# A minibinder for a UbiE/COQ5 family methyltransferase

A tryptophan sat on a strand of our target, with a phenylalanine nearby and a lysine in the adjoining loop. The target was a UbiE/COQ5 family methyltransferase from Firmicutes bacterium CAG:170, and the binder was a 65-residue miniprotein.

The target sequence: MGAALFAACPGCHGAGLRLRRWGEHQKAVKLCPKGKVQGIDYSAVSVEKARKVNAGAIAEGRCNVQQASVAELPFEAEQFDVVTAFETVYFWPELAQNFREVYRVLKPGGTFFICNEANGETAKDDKWTQIINGMTIYTDADLKVYLEQAGFCKIQNHKNKKGWLCVTAQK

The starting binder: MKKEKDMSPLELMLRIIRQRMKESGYSEEDIEDVVEFLIEIMEEQGISIDSDDDIEVIIQFPFLH

This is the structural model for those sequences.
Amino acid sequence: MGAALFAACPGCHGAGLRLRRWGEHQKAVKLCPKGKVQGIDYSAVSVEKARKVNAGAIAEGRCNVQQASVAELPFEAEQFDVVTAFETVYFWPELAQNFREVYRVLKPGGTFFICNEANGETAKDDKWTQIINGMTIYTDADLKVYLEQAGFCKIQNHKNKKGWLCVTAQK
Amino acid sequence: MKKEKDMSPLELMLRIIRQRMKESGYSEEDIEDVVEFLIEIMEEQGISIDSDDDIEVIIQFPFLH
């Protein structure tokens, strides 16, 4: 069992935004491919599998996957625009300290995005913790406290019809 | 033409999320519901999914379900 952290850097130097097609959704059209996806996982097995699945993007220099711990991310401060934790914070051992590491690697104005199927508010959450060792399920209110302690602001939460929780926080 | 069309970093991240959900046994319907959910939220935050950036960090969960 391990943890995974997703991060992406939104924003091209303005040029991509000027190429959005009029009359359709206001989505940026790419002018030039750049930016890099960094995958982190505590489990060496998961890293090896992720490297095989993403071999094409890795070979093109668009992706890297490495073994690392959220306790000490192998990146300098203020390098990322977006950090995504998808179905992983349940297993983070020191959440307050781990969130401070995410805060450190985010650029000012960067966004931390947490997405969890288990939201801490249903009976099925108890079933998961009985089956999966080391799983702690947090509510949006729990996450907000830890995020504020780490220095994040503009904390928002969303749930979809199936109960998935998504929490966003800015540096 | 053997390499995929250039994806933005966020598009690539979403593809990775799709792949991990498929490996974890989620249905295609569930995967698309979650991906659409993420896209809508990112756009509400002013984060365009097809923007390019210099550096990104990704966490993948190795096993859940």
């Amino acid at each position: 069992m391990g943890a995974a952290l997703f991060a992406a850097c939104p924003g091209c130097h303005g040029a991509g935004l000027r190429l959005r097609r009029w009359g359709e959704h206001q989505k940026a059209v790419k002018l030039c491919p750049k930016g890099k996806v960094q995958g982190i996982d505590y489990s060496a097995v998961s890293v090896e599998k992720a490297r095989k699945v993403n071999a094409g993007a890795i070979a093109e220099g668009r992706c890297n996957v490495q073994q690392a711990s959220v306790a000490e991310l192998p990146f300098e401060a203020e390098q990322f625009d977006v950090v995504t934790a998808f179905e992983t914070v349940y297993f983070w051992p020191e959440l307050a300290q781990n969130f401070r590491e995410v805060y450190r690697v985010l650029k000012p104005g960067g966004t931390f995005f947490i997405c969890n199927e288990a939201n801490g508010e249903t009976a099925k959450d108890d079933k998961w913790t009985q089956i999966i060792n080391g799983m702690t399920i947090y509510t949006d209110a729990d996450l907000k406290v830890y995020l504020e302690q780490a220095g994040f602001c503009k904390i928002q939460n969303h749930k979809n019809k199936k109960g998935w929780l998504c929490v966003t926080a800015q540096k | 033409m053997k390499k995929e069309k250039d994806m933005s970093p966020l598009e690539l991240m979403l593809r990775i999320i799709r792949q991990r959900m498929k490996e974890s046994g989620y249905s295609e319907e569930d995967i698309e519901d979650v991906v659409e959910f993420l896209i809508e939220i990112m756009e509400e935050q002013g984060i365009s999914i097809d923007s390019d950036d210099d550096i990104e960090v990704i966490i993948q969960f190795p096993f859940l379900h």

Every structure and outcome here was computed, and none was tested at the bench.

The binder's two helices lay around that tryptophan, W164, and the target's F86, while its single strand paired with the target's backbone. Each candidate mutated the reference, the best binder so far, and its mutations were kept only if it improved on that reference.

## Q45F

We began in the binder's second helix, where Q45 hydrogen-bonded to the target's Q156. With phenylalanine there, the candidate was predicted to bind more weakly. The ring packed against the target's T111, F113, T168 and Q170, but the hydrogen bond was gone, and so bulky a group may have fitted poorly.

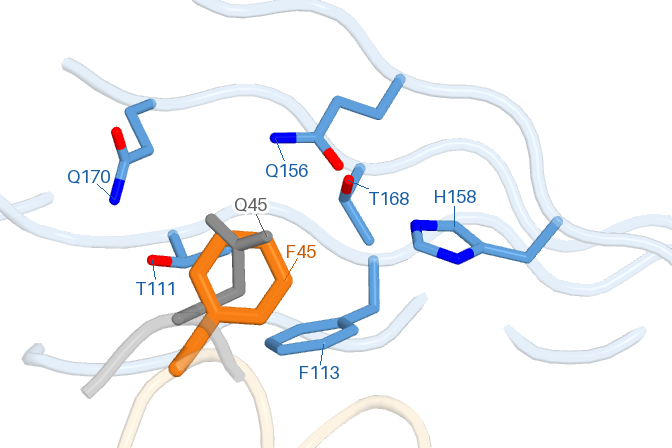
Q45F near the target's F113, Q156 and T168, with the old side chain gray, the new one orange and target residues blue. Throughout, dashed lines are the polar contacts of just the one model drawn; the description keeps to bonds found in a majority of the models.

## Q60I

On the binder's strand, Q60 rested against the target's F6. Isoleucine gave a candidate predicted to bind more tightly, and it became the reference.

The pose shifted. I60 settled among the target's I40, V70, V83, T88 and W92, and its backbone hydrogen-bonded to T84 and F86. A branched, nonpolar side chain probably suited both the strand and this largely hydrophobic pocket, where an amide would have been costly to bury.

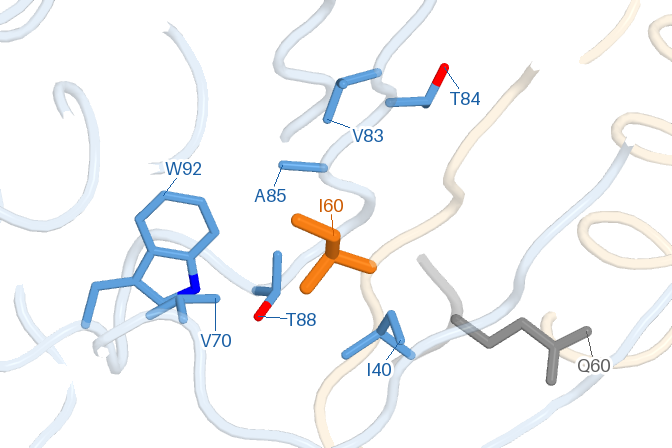
Q60I with the target's I40, V70, V83 and W92, the old binder laid onto the new pose.

## Q19M+E44Q+P62I

In the binder's helices, Q19 touched the target's V53 and hydrogen-bonded to N54, while E44 grazed H158. The loop residue P62 lay against the target's E87, T88 and F91. Predicted binding was essentially unchanged. M19 kept V53 but lost the hydrogen bond, and Q44 and I62 made only glancing contacts, suggesting that none of the original side chains was indispensable.

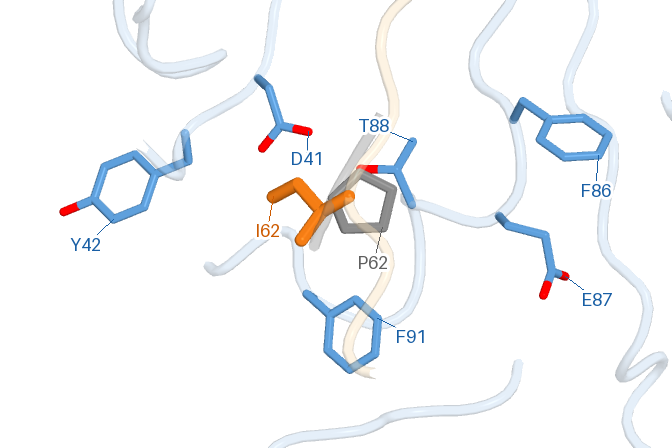
P62I beside the target's F86, E87, T88 and F91.

## E29Y

The binder's E29, in the second helix, only brushed the target's K162. Tyrosine left the predicted affinity about where it was. The ring found no lasting partner, so it probably faced solvent.

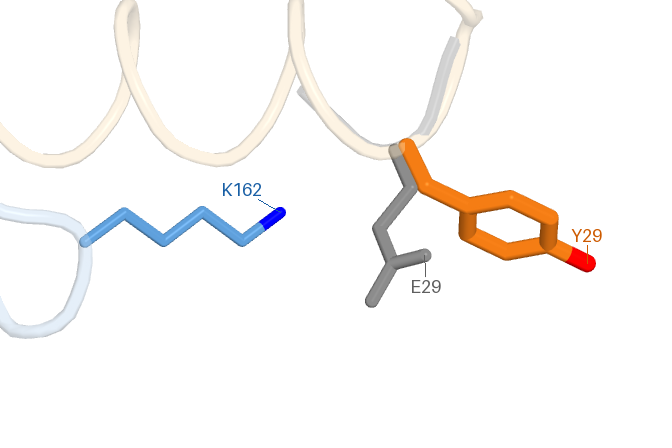
E29Y and the target's K162.

## E56D

On the binder's strand, E56 formed a salt bridge with the target's K36, touched F80 and paired with the backbone of D81 and V82. The aspartate candidate was predicted to bind about as well. D56 preserved these interactions and added a salt bridge to the target's K107, a gain perhaps offset by its closeness to the negative D81.

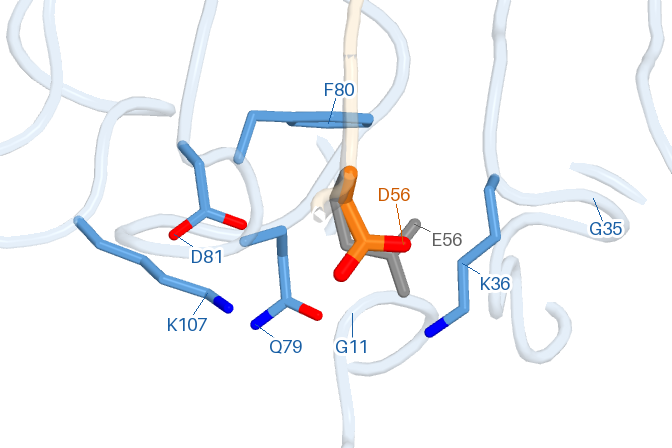
D56 from the E56D mutation, near the target's K36, F80, D81 and K107.

## D54N

The binder's loop residue D54 also made a salt bridge with the target's K36. Removing its charge made no real difference to predicted binding. N54 barely reached K36, so the bridge was probably worth little, as is common on wet surfaces.

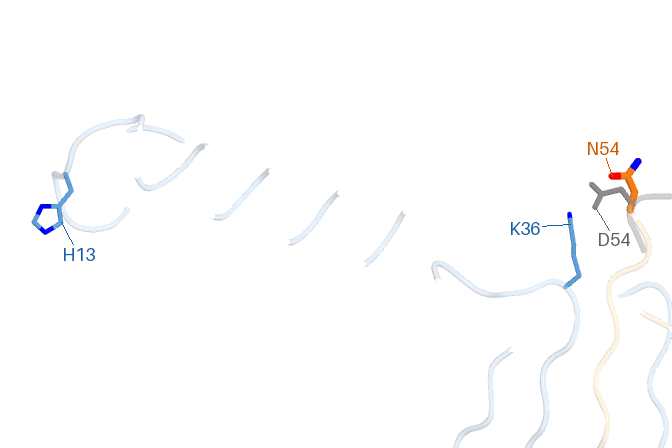
D54N near the target's H13 and K36.

## L10W+E23L+Q45D

In the binder's first helix, L10 skimmed the target's V82 and E23 lay against K49. The binder's Q45 touched F113 and hydrogen-bonded to Q156 and Q170. Weaker binding was predicted for the trio. W10 packed against V82, but L23 had no stable contact and D45 lost both hydrogen bonds. A short, charged group may have been ill suited to the surface by F113, though the three effects could not be separated.

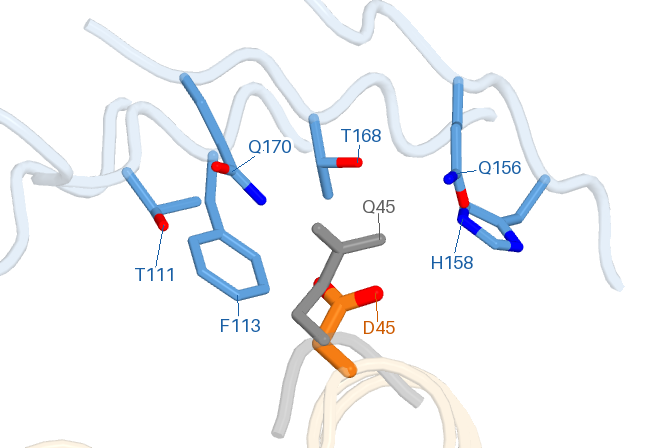
Q45D with the target's F113, Q156, T168 and Q170.

## L12V+I47S+E56I

The binder's L12, in the first helix, nestled among the target's V37, A57, R62 and C63. Its loop residue I47 touched F113, and its E56 held K36, F80, D81 and V82. This candidate was predicted to bind more weakly. The pose moved, V12 retained only V37, S47 lost steady contact, and I56 kept only backbone bonding, now to K36. The combined loss of packing and strand pairing was a plausible cause.

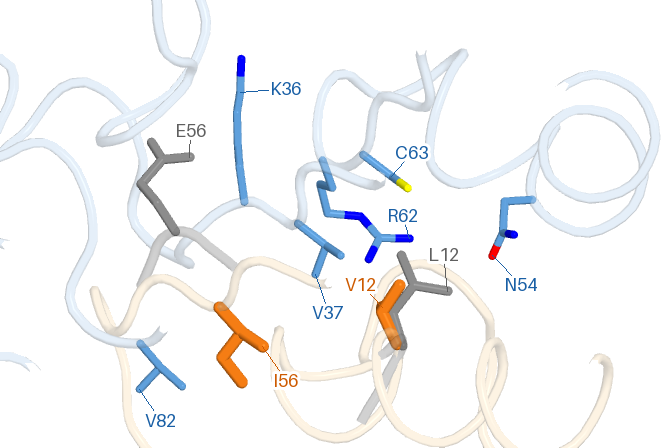
E56I and L12V near the target's K36, V37, R62 and V82, the old binder laid onto the new pose.

## D54N+E56N+I58F

The binder's D54 and E56 both formed salt bridges to the target's K36, while I58, on the strand, packed against F75, F80 and V83. In the prediction, binding held level. Both bridges disappeared, but N56 kept its backbone pairing and hydrogen-bonded to the backbone of the target's Q79. F58 reached further, to Q38, I40, L73 and V105. Either the gains balanced the losses or neither mattered much.

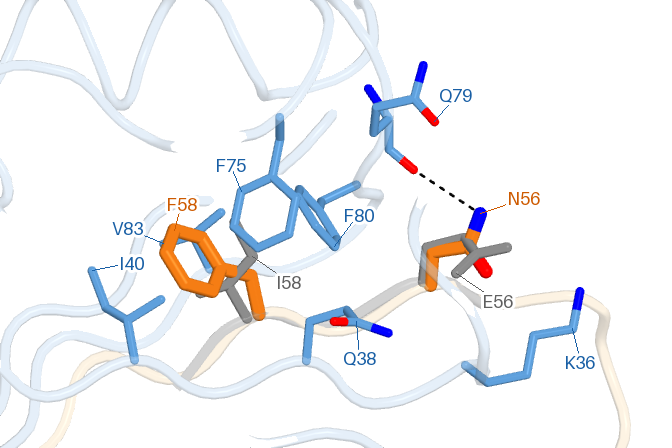
I58F and E56N with the target's K36, F75, Q79, F80 and V83.

## R20Y

From the binder's first helix, R20 made a salt bridge to the target's D41. Tyrosine was predicted to bind comparably. Y20 packed against the target's F86 instead, while the binder's F61 lost touch with that ring, apparently an even exchange.

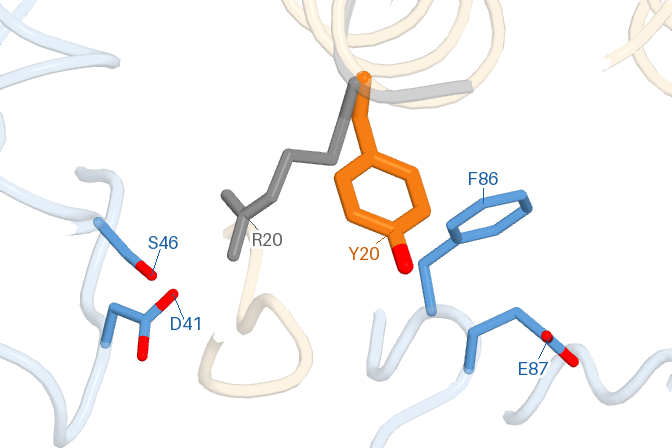
R20Y near the target's D41, S46 and F86.

## L12Q

Here the binder's L12 was mutated alone, in its niche among the target's V37, A57, R62 and C63. Predicted affinity hardly moved. Q12 touched only R62, while the binder's I16 picked up C63. The leucine's many contacts therefore seemed to count for less than their number suggested.

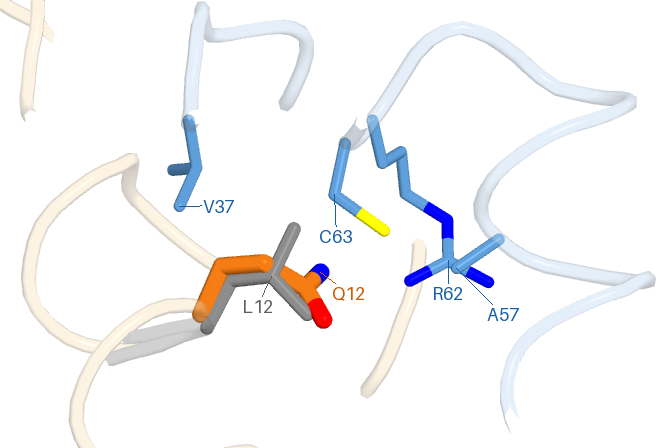
L12Q with the target's V37, A57, R62 and C63.

## I59Q

The binder's I59 packed against the target's V37, and its backbone paired with Q38 and I40. With glutamine, the prediction was for weaker binding. The pairing survived, but the V37 contact did not. Glutamine is more polar and less inclined to form strands than isoleucine, which may have unsettled this segment.

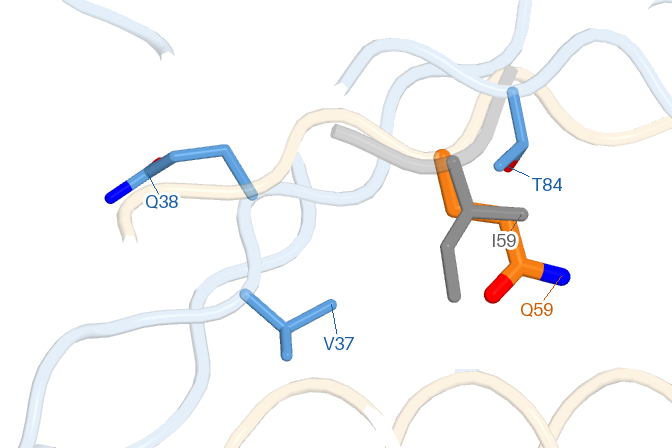
I59Q beside the target's V37, Q38 and T84.

## P62A

Just past the binder's strand, P62 lay on the target's E87, T88 and F91. Alanine brought no appreciable change in predicted binding. A62 only grazed the surface, implying that the proline ring contributed little.

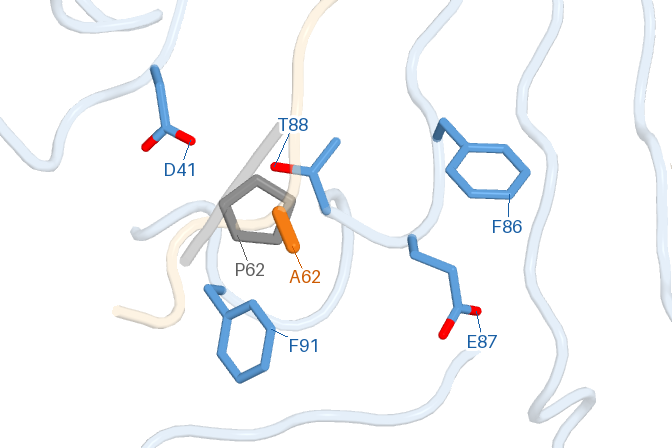
P62A near the target's F86, E87, T88 and F91.

## Q45L+I59V+F61L

The binder's Q45 touched the target's F113 and hydrogen-bonded to Q156 and Q170. On the binder's strand, I59 touched the target's V37 and F61 touched F86. Together, these mutations were predicted to bind more tightly, and all three entered the reference.

L45 packed against the target's F113 and T168, perhaps fitting better than the bulkier phenylalanine or the charged aspartate had. V59 and L61 kept their backbone pairing but gave up their side-chain contacts. Since valine also lost V37, glutamine's earlier trouble probably lay more in its polarity or strand preference. No single mutation could be given the credit.

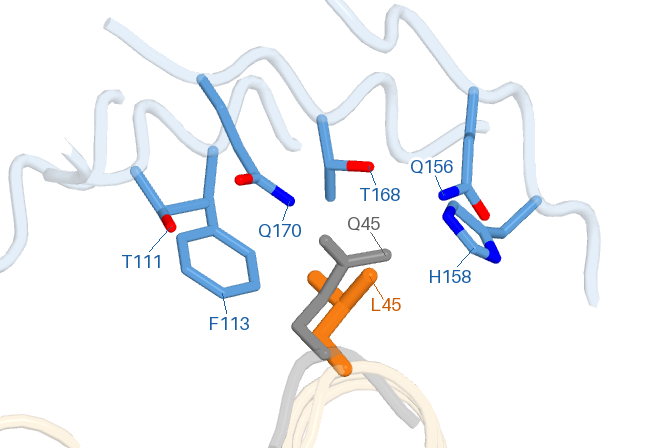
Q45L with the target's F113, Q156, T168 and Q170.

## I41G+I58A+P62E

The binder's I41, in the second helix, packed against the target's F113, H158 and C166. Its I58 touched F75, F80 and V83, and its P62 touched F86 and E87. Predicted binding weakened. G41 barely reached F113 and A58 lost F75, although E62 found the target's Y42, T88 and F91. Shrinking two hydrophobic side chains probably left gaps, and glycine may also have loosened the helix.

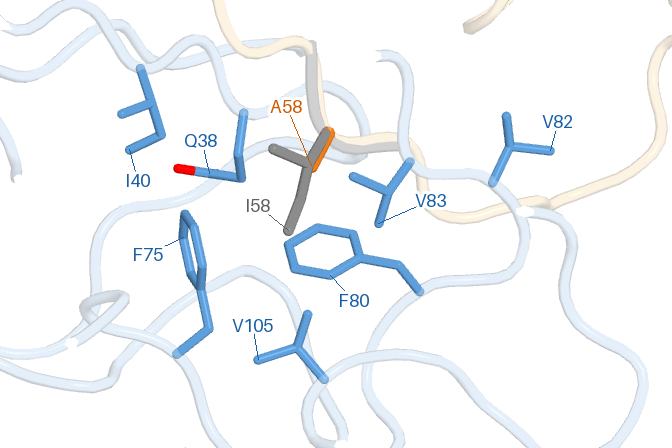
I58A among the target's F75, F80, V82 and V83.

## P62G

This candidate replaced only the binder's P62, which rested on the target's F86 and E87. It was predicted to bind much like the reference. G62 traded that packing for a backbone hydrogen bond to F86, again suggesting a permissive position.

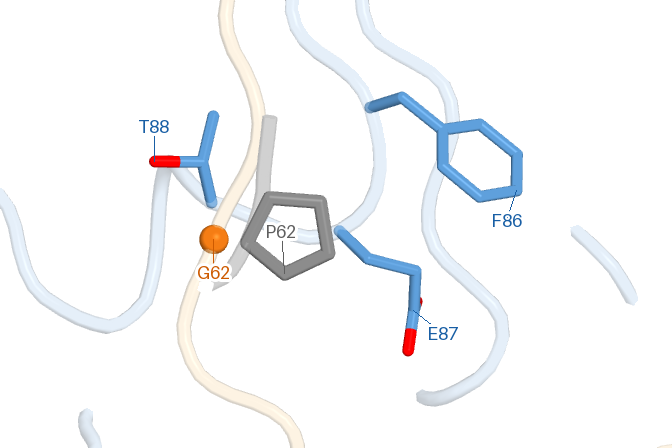
P62G beside the target's F86, E87 and T88.

## I58L

The binder's I58 sat against the target's F75, F80 and V83, with its backbone paired to V82 and T84. Leucine came out even in predicted affinity. L58 kept all of this and added the target's Q38 and I40, so isoleucine had probably filled the space well enough.

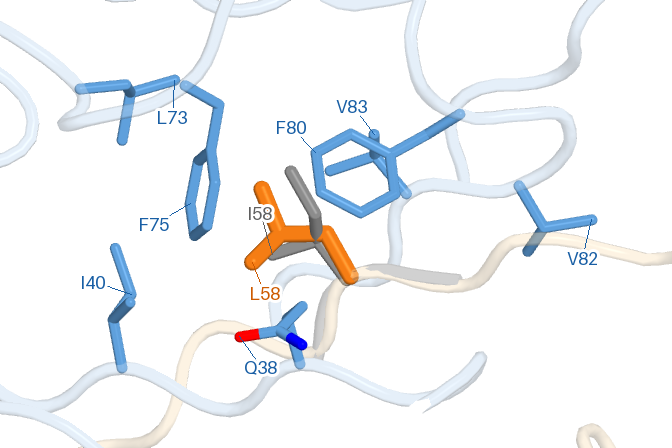
I58L with the target's Q38, I40, F75, F80 and V83.

## The resulting binder

The best design carried Q45L+I59V+Q60I+F61L. It was predicted to bind far more tightly than the starting binder, and its interface was modelled with confidence.

Its sequence: MKKEKDMSPLELMLRIIRQRMKESGYSEEDIEDVVEFLIEIMEELGISIDSDDDIEVIVILPFLH

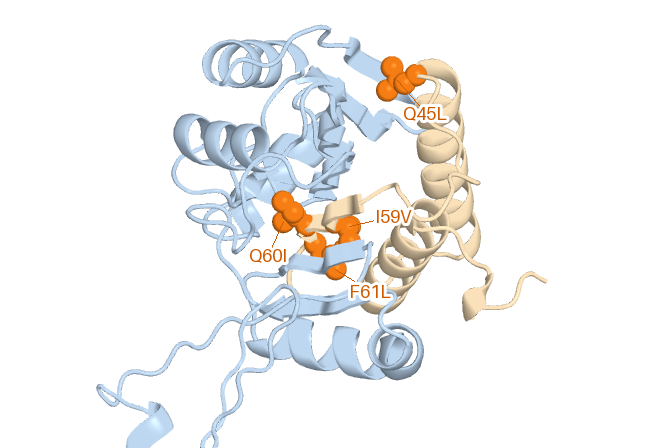
The whole final complex, with the target pale blue, the binder pale orange and the side chains that differ from the start as orange spheres.

## What this target wants

The predictions favored a binder strand paired on both sides, with the target's K36, Q38 and I40 along one edge and D81, V82, T84 and F86 along the other. The clearest single gain came from isoleucine at binder position 60, in the pocket around the target's I40, V70, V83 and W92. Binder position 58 accepted isoleucine, leucine or phenylalanine, and position 59 did best with a branched, nonpolar residue.

In the helices, the favored design placed medium-sized hydrophobic residues at binder positions 41 and 45, against the target's F113. The binder's M21, Y26, V34 and F37 covered the target's W164, and its D30 and D33 met K162, though none of these was varied. Binder positions 12, 20, 29, 54 and 62 tolerated substitution, and the salt bridges to the target's K36 and D41 appeared dispensable.

The predictions disfavored phenylalanine at binder position 45 and glutamine at 59 or 60. Less certainly, because they came in combinations, they argued against aspartate at 45, isoleucine at 56 and shrinking the side chains at 41, 47 and 58.